The target is a MerR family transcriptional regulator from Alphaproteobacteria.

Target sequence: MITLDDLVHRHQRLTVTRIEAWIERGLLRPVDVQGAAQGGDLCCGFTPVDAARVSLLYELSEDLSFDDESLETVVDLIDQVHGLRHQIGTLAQAIAQQSEDVQRAIAAAVKTIEAGRR

Starting antibody Fv, with heavy (HC) and light (LC) chains each numbered sequentially: VH: EVQLVESGGGLVQPGRSLRLSCAASGFTIRFSIIHWARQVPGKGLEWVSGIDPLFGEEEYADSVKGRFAMSRDNAKNSLYLEMNSLRTEDTALYYCAKGIEDILSLYRLGMDVWGQGTTVTVSS VL: DIQMTQSPSSLSASVGDRVTITCRASQSVLDYLSWYQQKPGKAPKLLINSASTLQSGVPPWFSGSGSGTDFTLTISSLQPEDFATYYCQQSLNDVLTFGQGTKVEIK

Modelled complex:
Amino acid sequence: MITLDDLVHRHQRLTVTRIEAWIERGLLRPVDVQGAAQGGDLCCGFTPVDAARVSLLYELSEDLSFDDESLETVVDLIDQVHGLRHQIGTLAQAIAQQSEDVQRAIAAAVKTIEAGRR
Amino acid sequence: EVQLVESGGGLVQPGRSLRLSCAASGFTIRFSIIHWARQVPGKGLEWVSGIDPLFGEEEYADSVKGRFAMSRDNAKNSLYLEMNSLRTEDTALYYCAKGIEDILSLYRLGMDVWGQGTTVTVSS
Amino acid sequence: DIQMTQSPSSLSASVGDRVTITCRASQSVLDYLSWYQQKPGKAPKLLINSASTLQSGVPPWFSGSGSGTDFTLTISSLQPEDFATYYCQQSLNDVLTFGQGTKVEIK
């Protein structure tokens, strides 16, 4: 788990207040750390994926001057793309585990569907 | 022009650490899938690691997992390979390479831009 | 990890020959298979992506075929600049693997 202090120290102008604002807006969803939180709102740990999200939010806001409404829109689109890429990857791996006959049938069906769309 | 330039190779003793750099020009690494591959002189290619920095997804070959780590500096448009606990079998020419990205199709495409490589020698 | 086995490991050929290199995966990789060419002292060059898609600037006498576990790179008329080592590489999952390479030498 990556701590809040580690995240703040990775970026020159990143503050605890900024991260808290992103959490409040739903742009960042940290993991609750069992038994870690006493008397603070920022008792959570962060995964490597969360750290990459923070880096992205920082770059969009500080380097590209996106306001918070624009951040919400861009992050939502990025998350949808990420979700779709993972779904496609999962489906591809599942198809690869089937027999050659099933794989061939799926490939033929895909060609038929694509031809019908023109 | 899209280019990658590796640097930071050298001679290092087993058990020590070394950091390789991959500097990109003509594109932004923040949105790019980057891989590291290596090649022992006279031998074949071996994939080492890959990163999609936009989504924070990293993968490593079993031979280096737990010893190698990647990091980036967007201001320098550079990716780093931090190699720890080096072994003699890590001796190789190290390349960084950019994966083809096509969000509208499948992202699982080959590596179309390669650097010239930087040599790492691990010996006593 | 998915193992990629190339055949042959090396071959000798003359200019103008038809050359066929095969790559076999230990499990299906669908069409997530790339072919690379590497000349001595140079970085690899991507020739073919997605089993059969020729990359921009690659000569038309290269072609790729296959899906699932068995793939073929064909050089229909070998040119002097095509003497090199060729690698296949799967990208079905996030852990990529190369074949061991096939060296094409001048007879």

All structures and binding outcomes here are predictions, with no measured affinities behind them.

## Design 1

The edits are HC E57→N / LC L30→F. HC E57 hydrogen-bonds to target H82 and H86, while LC L30 lies against target A92, I95, A96 and Q103. With this pair, predicted affinity falls sharply, and the starting sequence remains the template. No reliable binding pose emerges, so either the lost charge or the bulkier ring could be responsible.

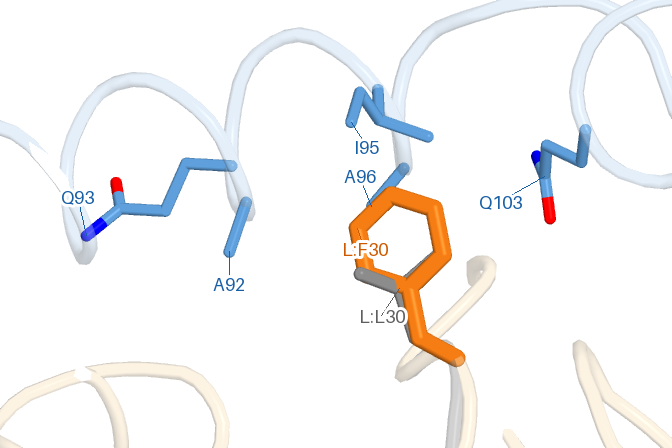
LC L30→F laid onto the earlier pose, with the old side chain gray, the new one orange, and target A92, I95, A96 and Q103 blue. Each close-up shows one of several predicted models, with close polar atoms joined by dashes; the description keeps to bonds found in a majority of the models.

## Design 2

HC S32→A changes a CDR-H1 residue with no consistent target contact. The edit is predicted to be neutral for binding and is not kept. Alanine makes no contact either, so the hydroxyl seems dispensable.

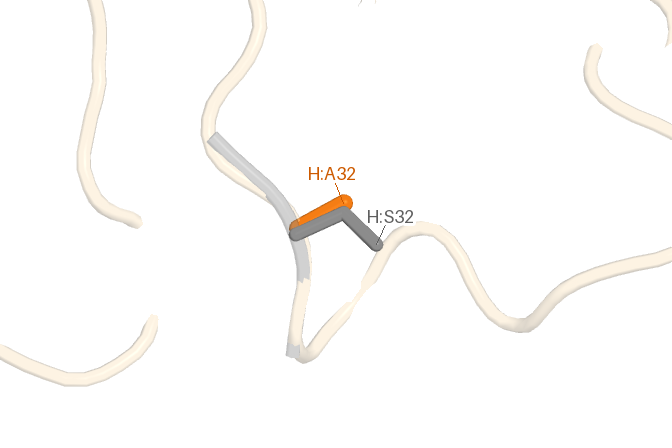
HC S32→A, with no target residue close enough to draw.

## Design 3

HC F55→Y adds a hydroxyl to a CDR-H2 ring resting on target I78, H82 and R85. The variant's predicted affinity is increased relative to the template, and it becomes the new template.

Tyrosine hydrogen-bonds to target R53 and D79 and touches A52, R53, L56, I78 and H82. HC F31 also gains contact with target L60 and L64, although HC D52 loses its salt bridge to target R85. A ring with a polar tip probably suits this mixed polar and nonpolar surface.

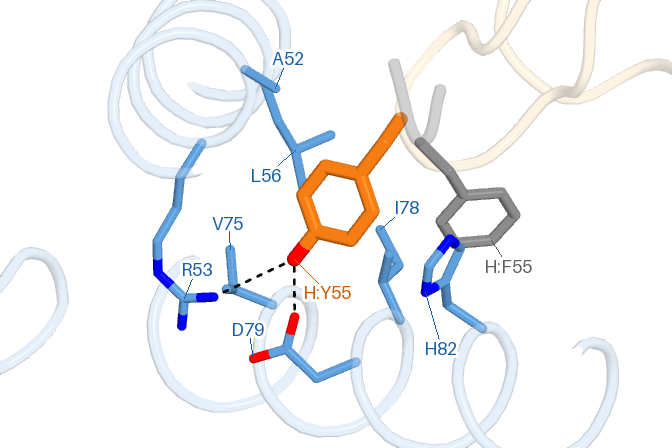
HC F55→Y among target A52, R53, L56, I78, D79 and H82.

## Design 4

LC N93→T alters a CDR-L3 residue that only grazes target Q93. Given this edit, the variant is expected to roughly equal the template in binding, and it is set aside. Threonine's contact is just as marginal, which may explain the indifference.

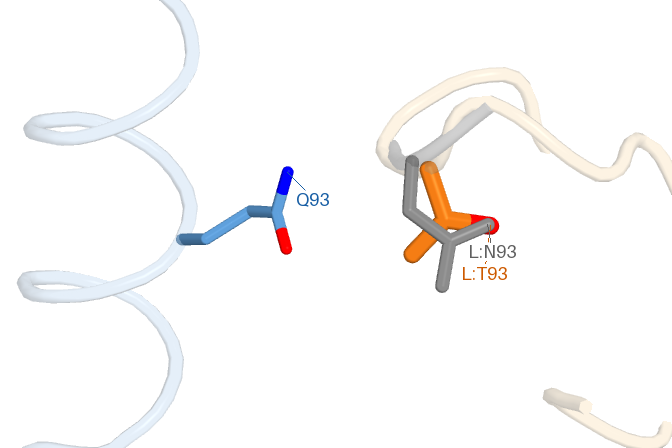
LC N93→T beside target Q93.

## Design 5

In HC L54→A / LC Y32→F, the leucine contacts target I78, V81, H82 and R85, and the tyrosine meets target A92. Next to the template, the variant is predicted to bind about equally well, so neither edit is kept.

HC A54 retains only target H82, and LC F32 still meets target A92. Gains elsewhere, including a salt bridge from HC E101 to target R85, may offset the lost packing.

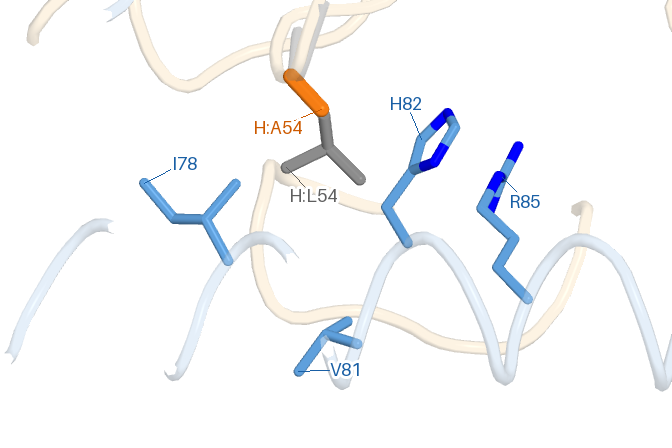
HC L54→A near target I78, V81, H82 and R85.

## Design 6

LC S28→L replaces a CDR-L1 serine that touches target A96 and hydrogen-bonds to Q103. With leucine, predicted affinity drops steeply, and the template stands.

The new side chain contacts target I95 and Q103, and the hydrogen bond to Q103 comes from the binder's backbone. Neighboring LC L30 loses target A92 and I95, suggesting that the extra bulk displaces the loop.

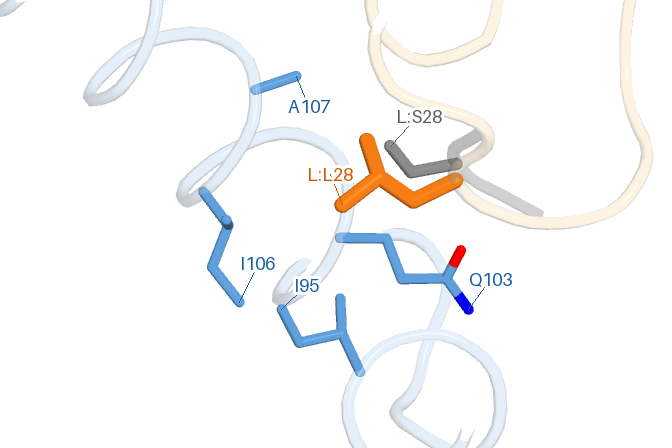
LC S28→L near target I95, Q103, I106 and A107, with the old binder laid onto the new pose.

## Design 7

HC I33→F / HC L54→A pairs a CDR-H1 position lacking steady contact with the leucine on target I78, V81, H82 and R85. The pair is predicted to be favorable for binding, and both edits enter the template.

HC F33 lies against target R85, while HC A54 touches only target H82. HC D52 regains its salt bridge to target R85, and HC Y107 reaches target I88. An aromatic face against arginine is a plausible source of the gain, since the alanine brought none in design 5, but the phenylalanine is never tested alone.

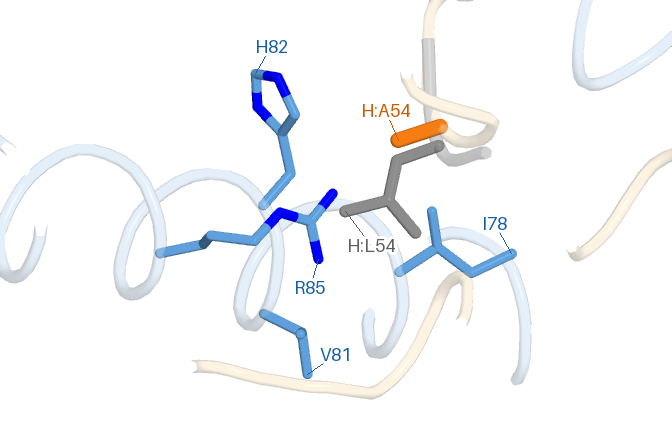
HC L54→A with target I78, V81, H82 and R85.

## Design 8

The edits are HC Y55→F / HC E101→A. The tyrosine hydrogen-bonds to target R53 and D79, while the CDR-H3 glutamate has no steady partner. Predicted affinity roughly matches the template's, and neither edit is adopted.

HC F55 loses those bonds but stays against target A52, R53, L56, D79 and H82, and HC A101 makes no stable contact. Ring packing may suffice here, or the two edits may cancel.

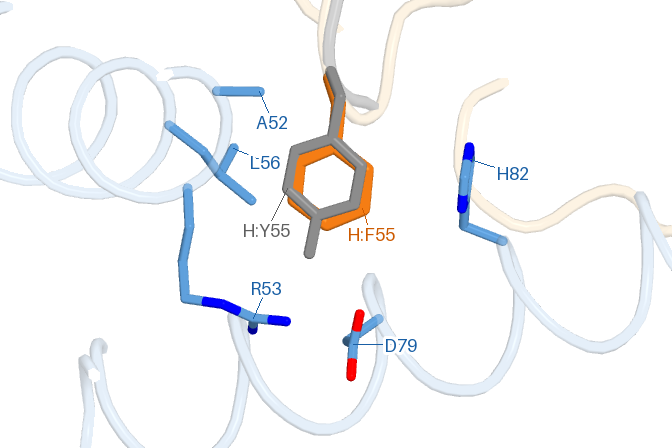
HC Y55→F among target A52, R53, L56, D79 and H82.

## Design 9

HC P53→V / HC Y55→F changes a CDR-H2 proline without regular target contact and the same hydrogen-bonding tyrosine. This variant is expected to bind about as well as the template, which stays unchanged.

HC V53 just brushes target A52, and HC F55 settles on target I78 and H82. A new salt bridge between HC R30 and target D63 may help compensate for the missing hydroxyl.

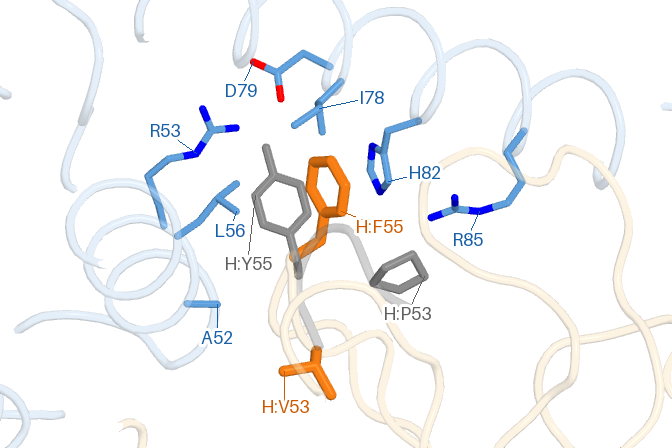
HC P53→V / HC Y55→F near target A52, R53, L56, I78, D79 and H82.

## Design 10

In HC R30→A / LC Y32→F, the arginine forms a salt bridge with target E59 and touches L64, while the tyrosine contacts target A92. Compared with the template, the variant is predicted to bind worse and is dropped.

HC A30 still touches target E59 but cannot pair with its charge, whereas LC F32 keeps its contact. The lost salt bridge is the likelier cause, though it is not isolated.

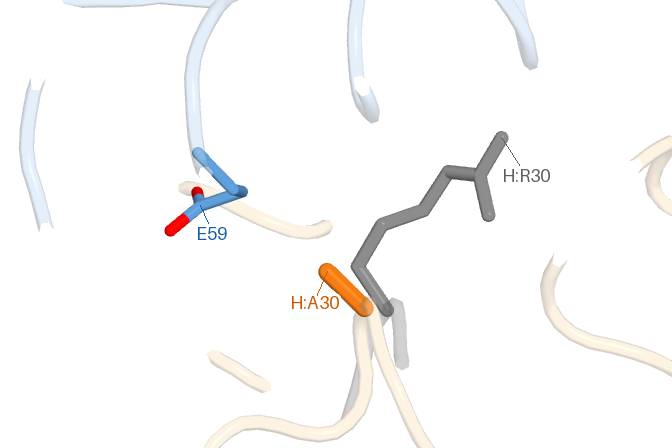
HC R30→A beside target E59, with the old binder laid onto the new pose.

## Design 11

HC D52→G / LC N93→R replaces an aspartate paired with target R85 and an asparagine at the fringe of target Q93. With these edits, predicted affinity falls a long way, and neither is retained.

HC G52 has no steady contact, LC R93 leans on target Q93, and HC F31 loses target L60 and L64. Design 3 improved despite losing the same salt bridge, so a loosened CDR-H2 or the bulky new arginine may matter more.

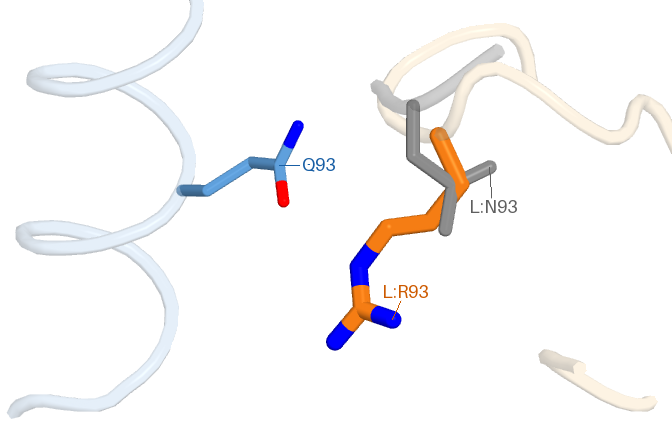
LC N93→R next to target Q93.

## Design 12

HC P53→V / LC N93→T combines the proline that lacks steady contact with the asparagine skimming target Q93. The combination is predicted to favor binding and becomes the template.

Neither new residue adds a contact. Nearby, HC A54 shifts from target H82 to L56, and HC Y55 gives up target A52 and R53 while gaining hydrogen bonds to the backbone of I78 and D79. Removing proline may let CDR-H2 resettle. The threonine alone was neutral on an earlier template, but its share here is unknown.

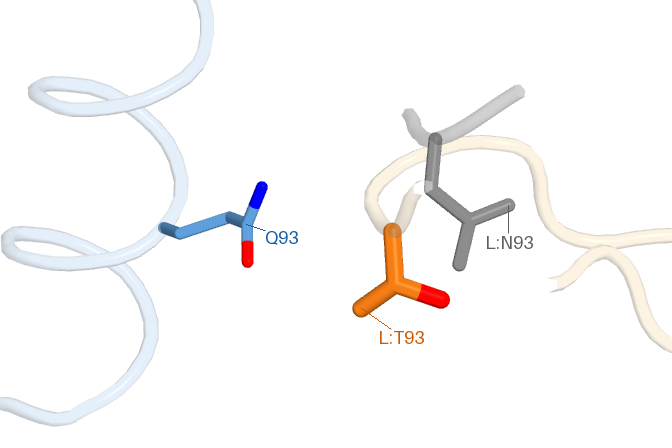
LC N93→T alongside target Q93.

## Design 13

The edits are HC Y55→F / HC R108→Y. The tyrosine now bonds to target D79 and the backbone of I78 and D79, while the CDR-H3 arginine has no lasting contact. Predicted affinity is decreased relative to the template, so both are discarded.

HC F55 touches target I78 and H82 without hydrogen bonds, and HC Y108 finds no partner. The hydroxyl may matter more in this loop arrangement than in designs 8 and 9, though the arginine's removal could also contribute.

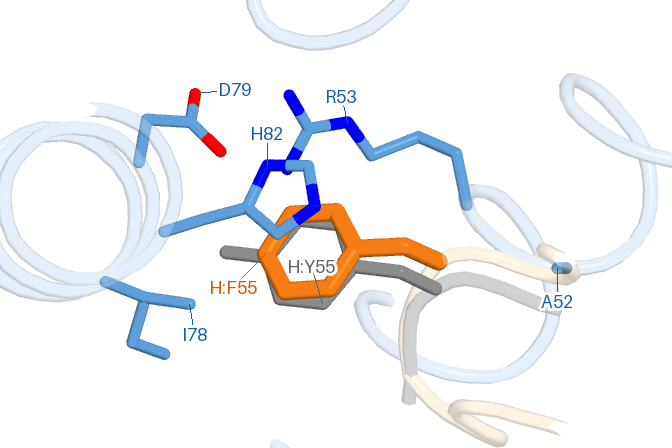
HC Y55→F near target A52, R53, I78, D79 and H82.

## Design 14

LC S91→T enlarges a CDR-L3 residue that does not steadily engage the target. The variant is expected to be about level with the template in binding and is not carried forward. Threonine also stays clear of the target, so its methyl seems merely tolerated.

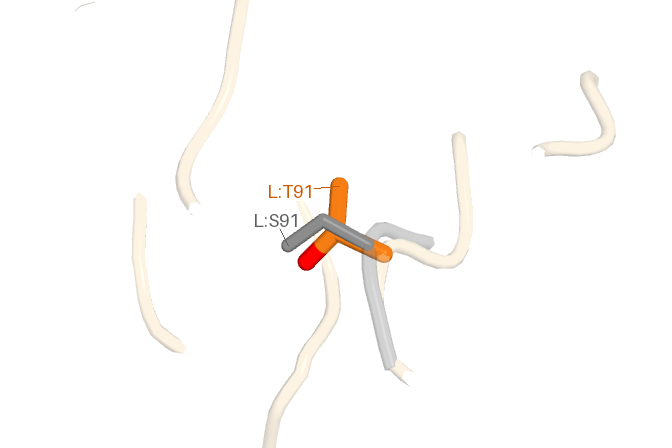
LC S91→T, with no target residue within drawing range.

## Design 15

HC R30→Y / LC S28→Q replaces the arginine paired with target E59 and the serine contacting target A96 and Q103. Next to the template, this variant is predicted to bind much worse, and it is dropped.

Its pose is too uncertain to assign contacts. Losing the charge and enlarging the serine echo designs 10 and 6, so both edits may hurt.

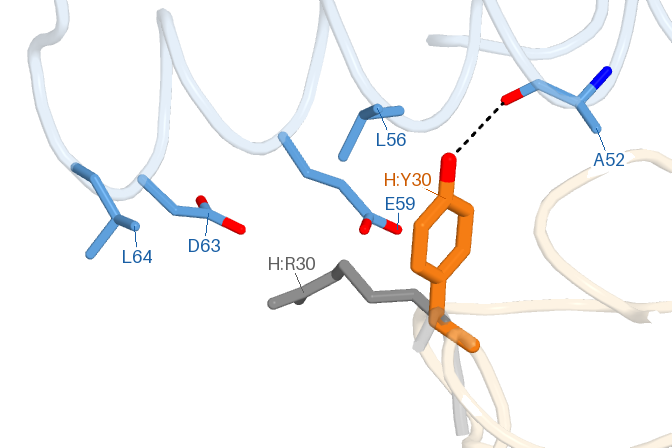
HC R30→Y near target A52, L56, E59, D63 and L64.

## Design 16

In HC F31→I / LC L30→E, the phenylalanine covers target L60 and L64, and the leucine sits on target A92, I95 and A96. With both edits, predicted affinity falls heavily, leaving the template as it is.

The model gives no dependable pose. A charge on a hydrophobic patch is probably costly, and isoleucine may lack the ring's reach, but the effects cannot be separated.

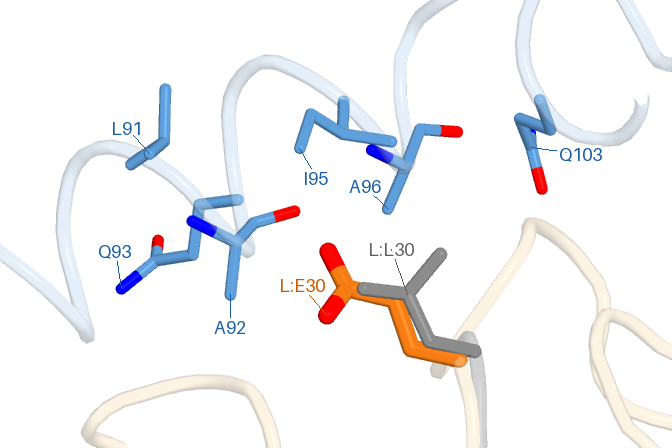
LC L30→E laid onto the earlier pose, near target A92, I95 and A96.

## What the predictions favor

The best binder is design 12, carrying HC I33→F / HC P53→V / HC L54→A / HC F55→Y / LC N93→T. It is predicted to bind far better than the start, with a confidently modelled interface.

Its sequence: VH: EVQLVESGGGLVQPGRSLRLSCAASGFTIRFSFIHWARQVPGKGLEWVSGIDVAYGEEEYADSVKGRFAMSRDNAKNSLYLEMNSLRTEDTALYYCAKGIEDILSLYRLGMDVWGQGTTVTVSS VL: DIQMTQSPSSLSASVGDRVTITCRASQSVLDYLSWYQQKPGKAPKLLINSASTLQSGVPPWFSGSGSGTDFTLTISSLQPEDFATYYCQQSLTDVLTFGQGTKVEIK

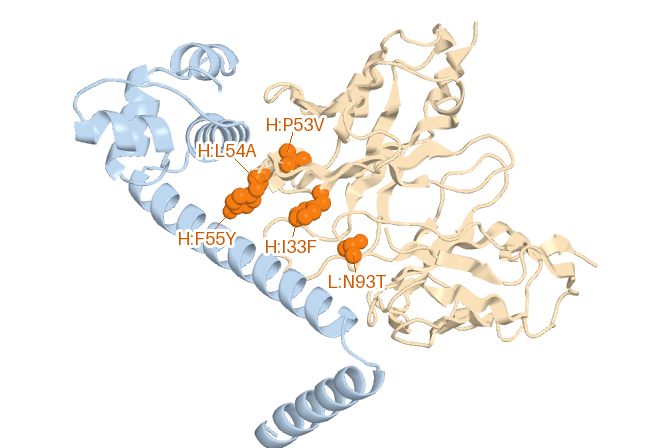
The final complex, with the target pale blue, the binder pale orange, and side chains that differ from the start as orange spheres.

The predictions favor aromatic residues on the heavy chain: HC F31 over target L60 and L64, HC F33 against target R85, and HC Y55 on target H82 with its hydroxyl near I78 and D79. Alanine suffices at HC 54, beside valine at HC 53. Polar partners surround these rings, with HC R30 and R72 pairing with target E59, and HC E57 bonding to target H82 and H86.

Further along, the modelled interface uses hydrophobic packing: HC L106 and Y107 on target I88, and LC L30 on target A92, I95 and A96. A small polar residue suits LC 28, next to target Q103.

The clearest thing to avoid is bulk at LC 28. Paired edits also argue, less directly, against removing the charge at HC 30 or 57, shrinking HC F31, putting glycine at HC 52 or arginine at LC 93, and placing a ring or a charge at LC 30.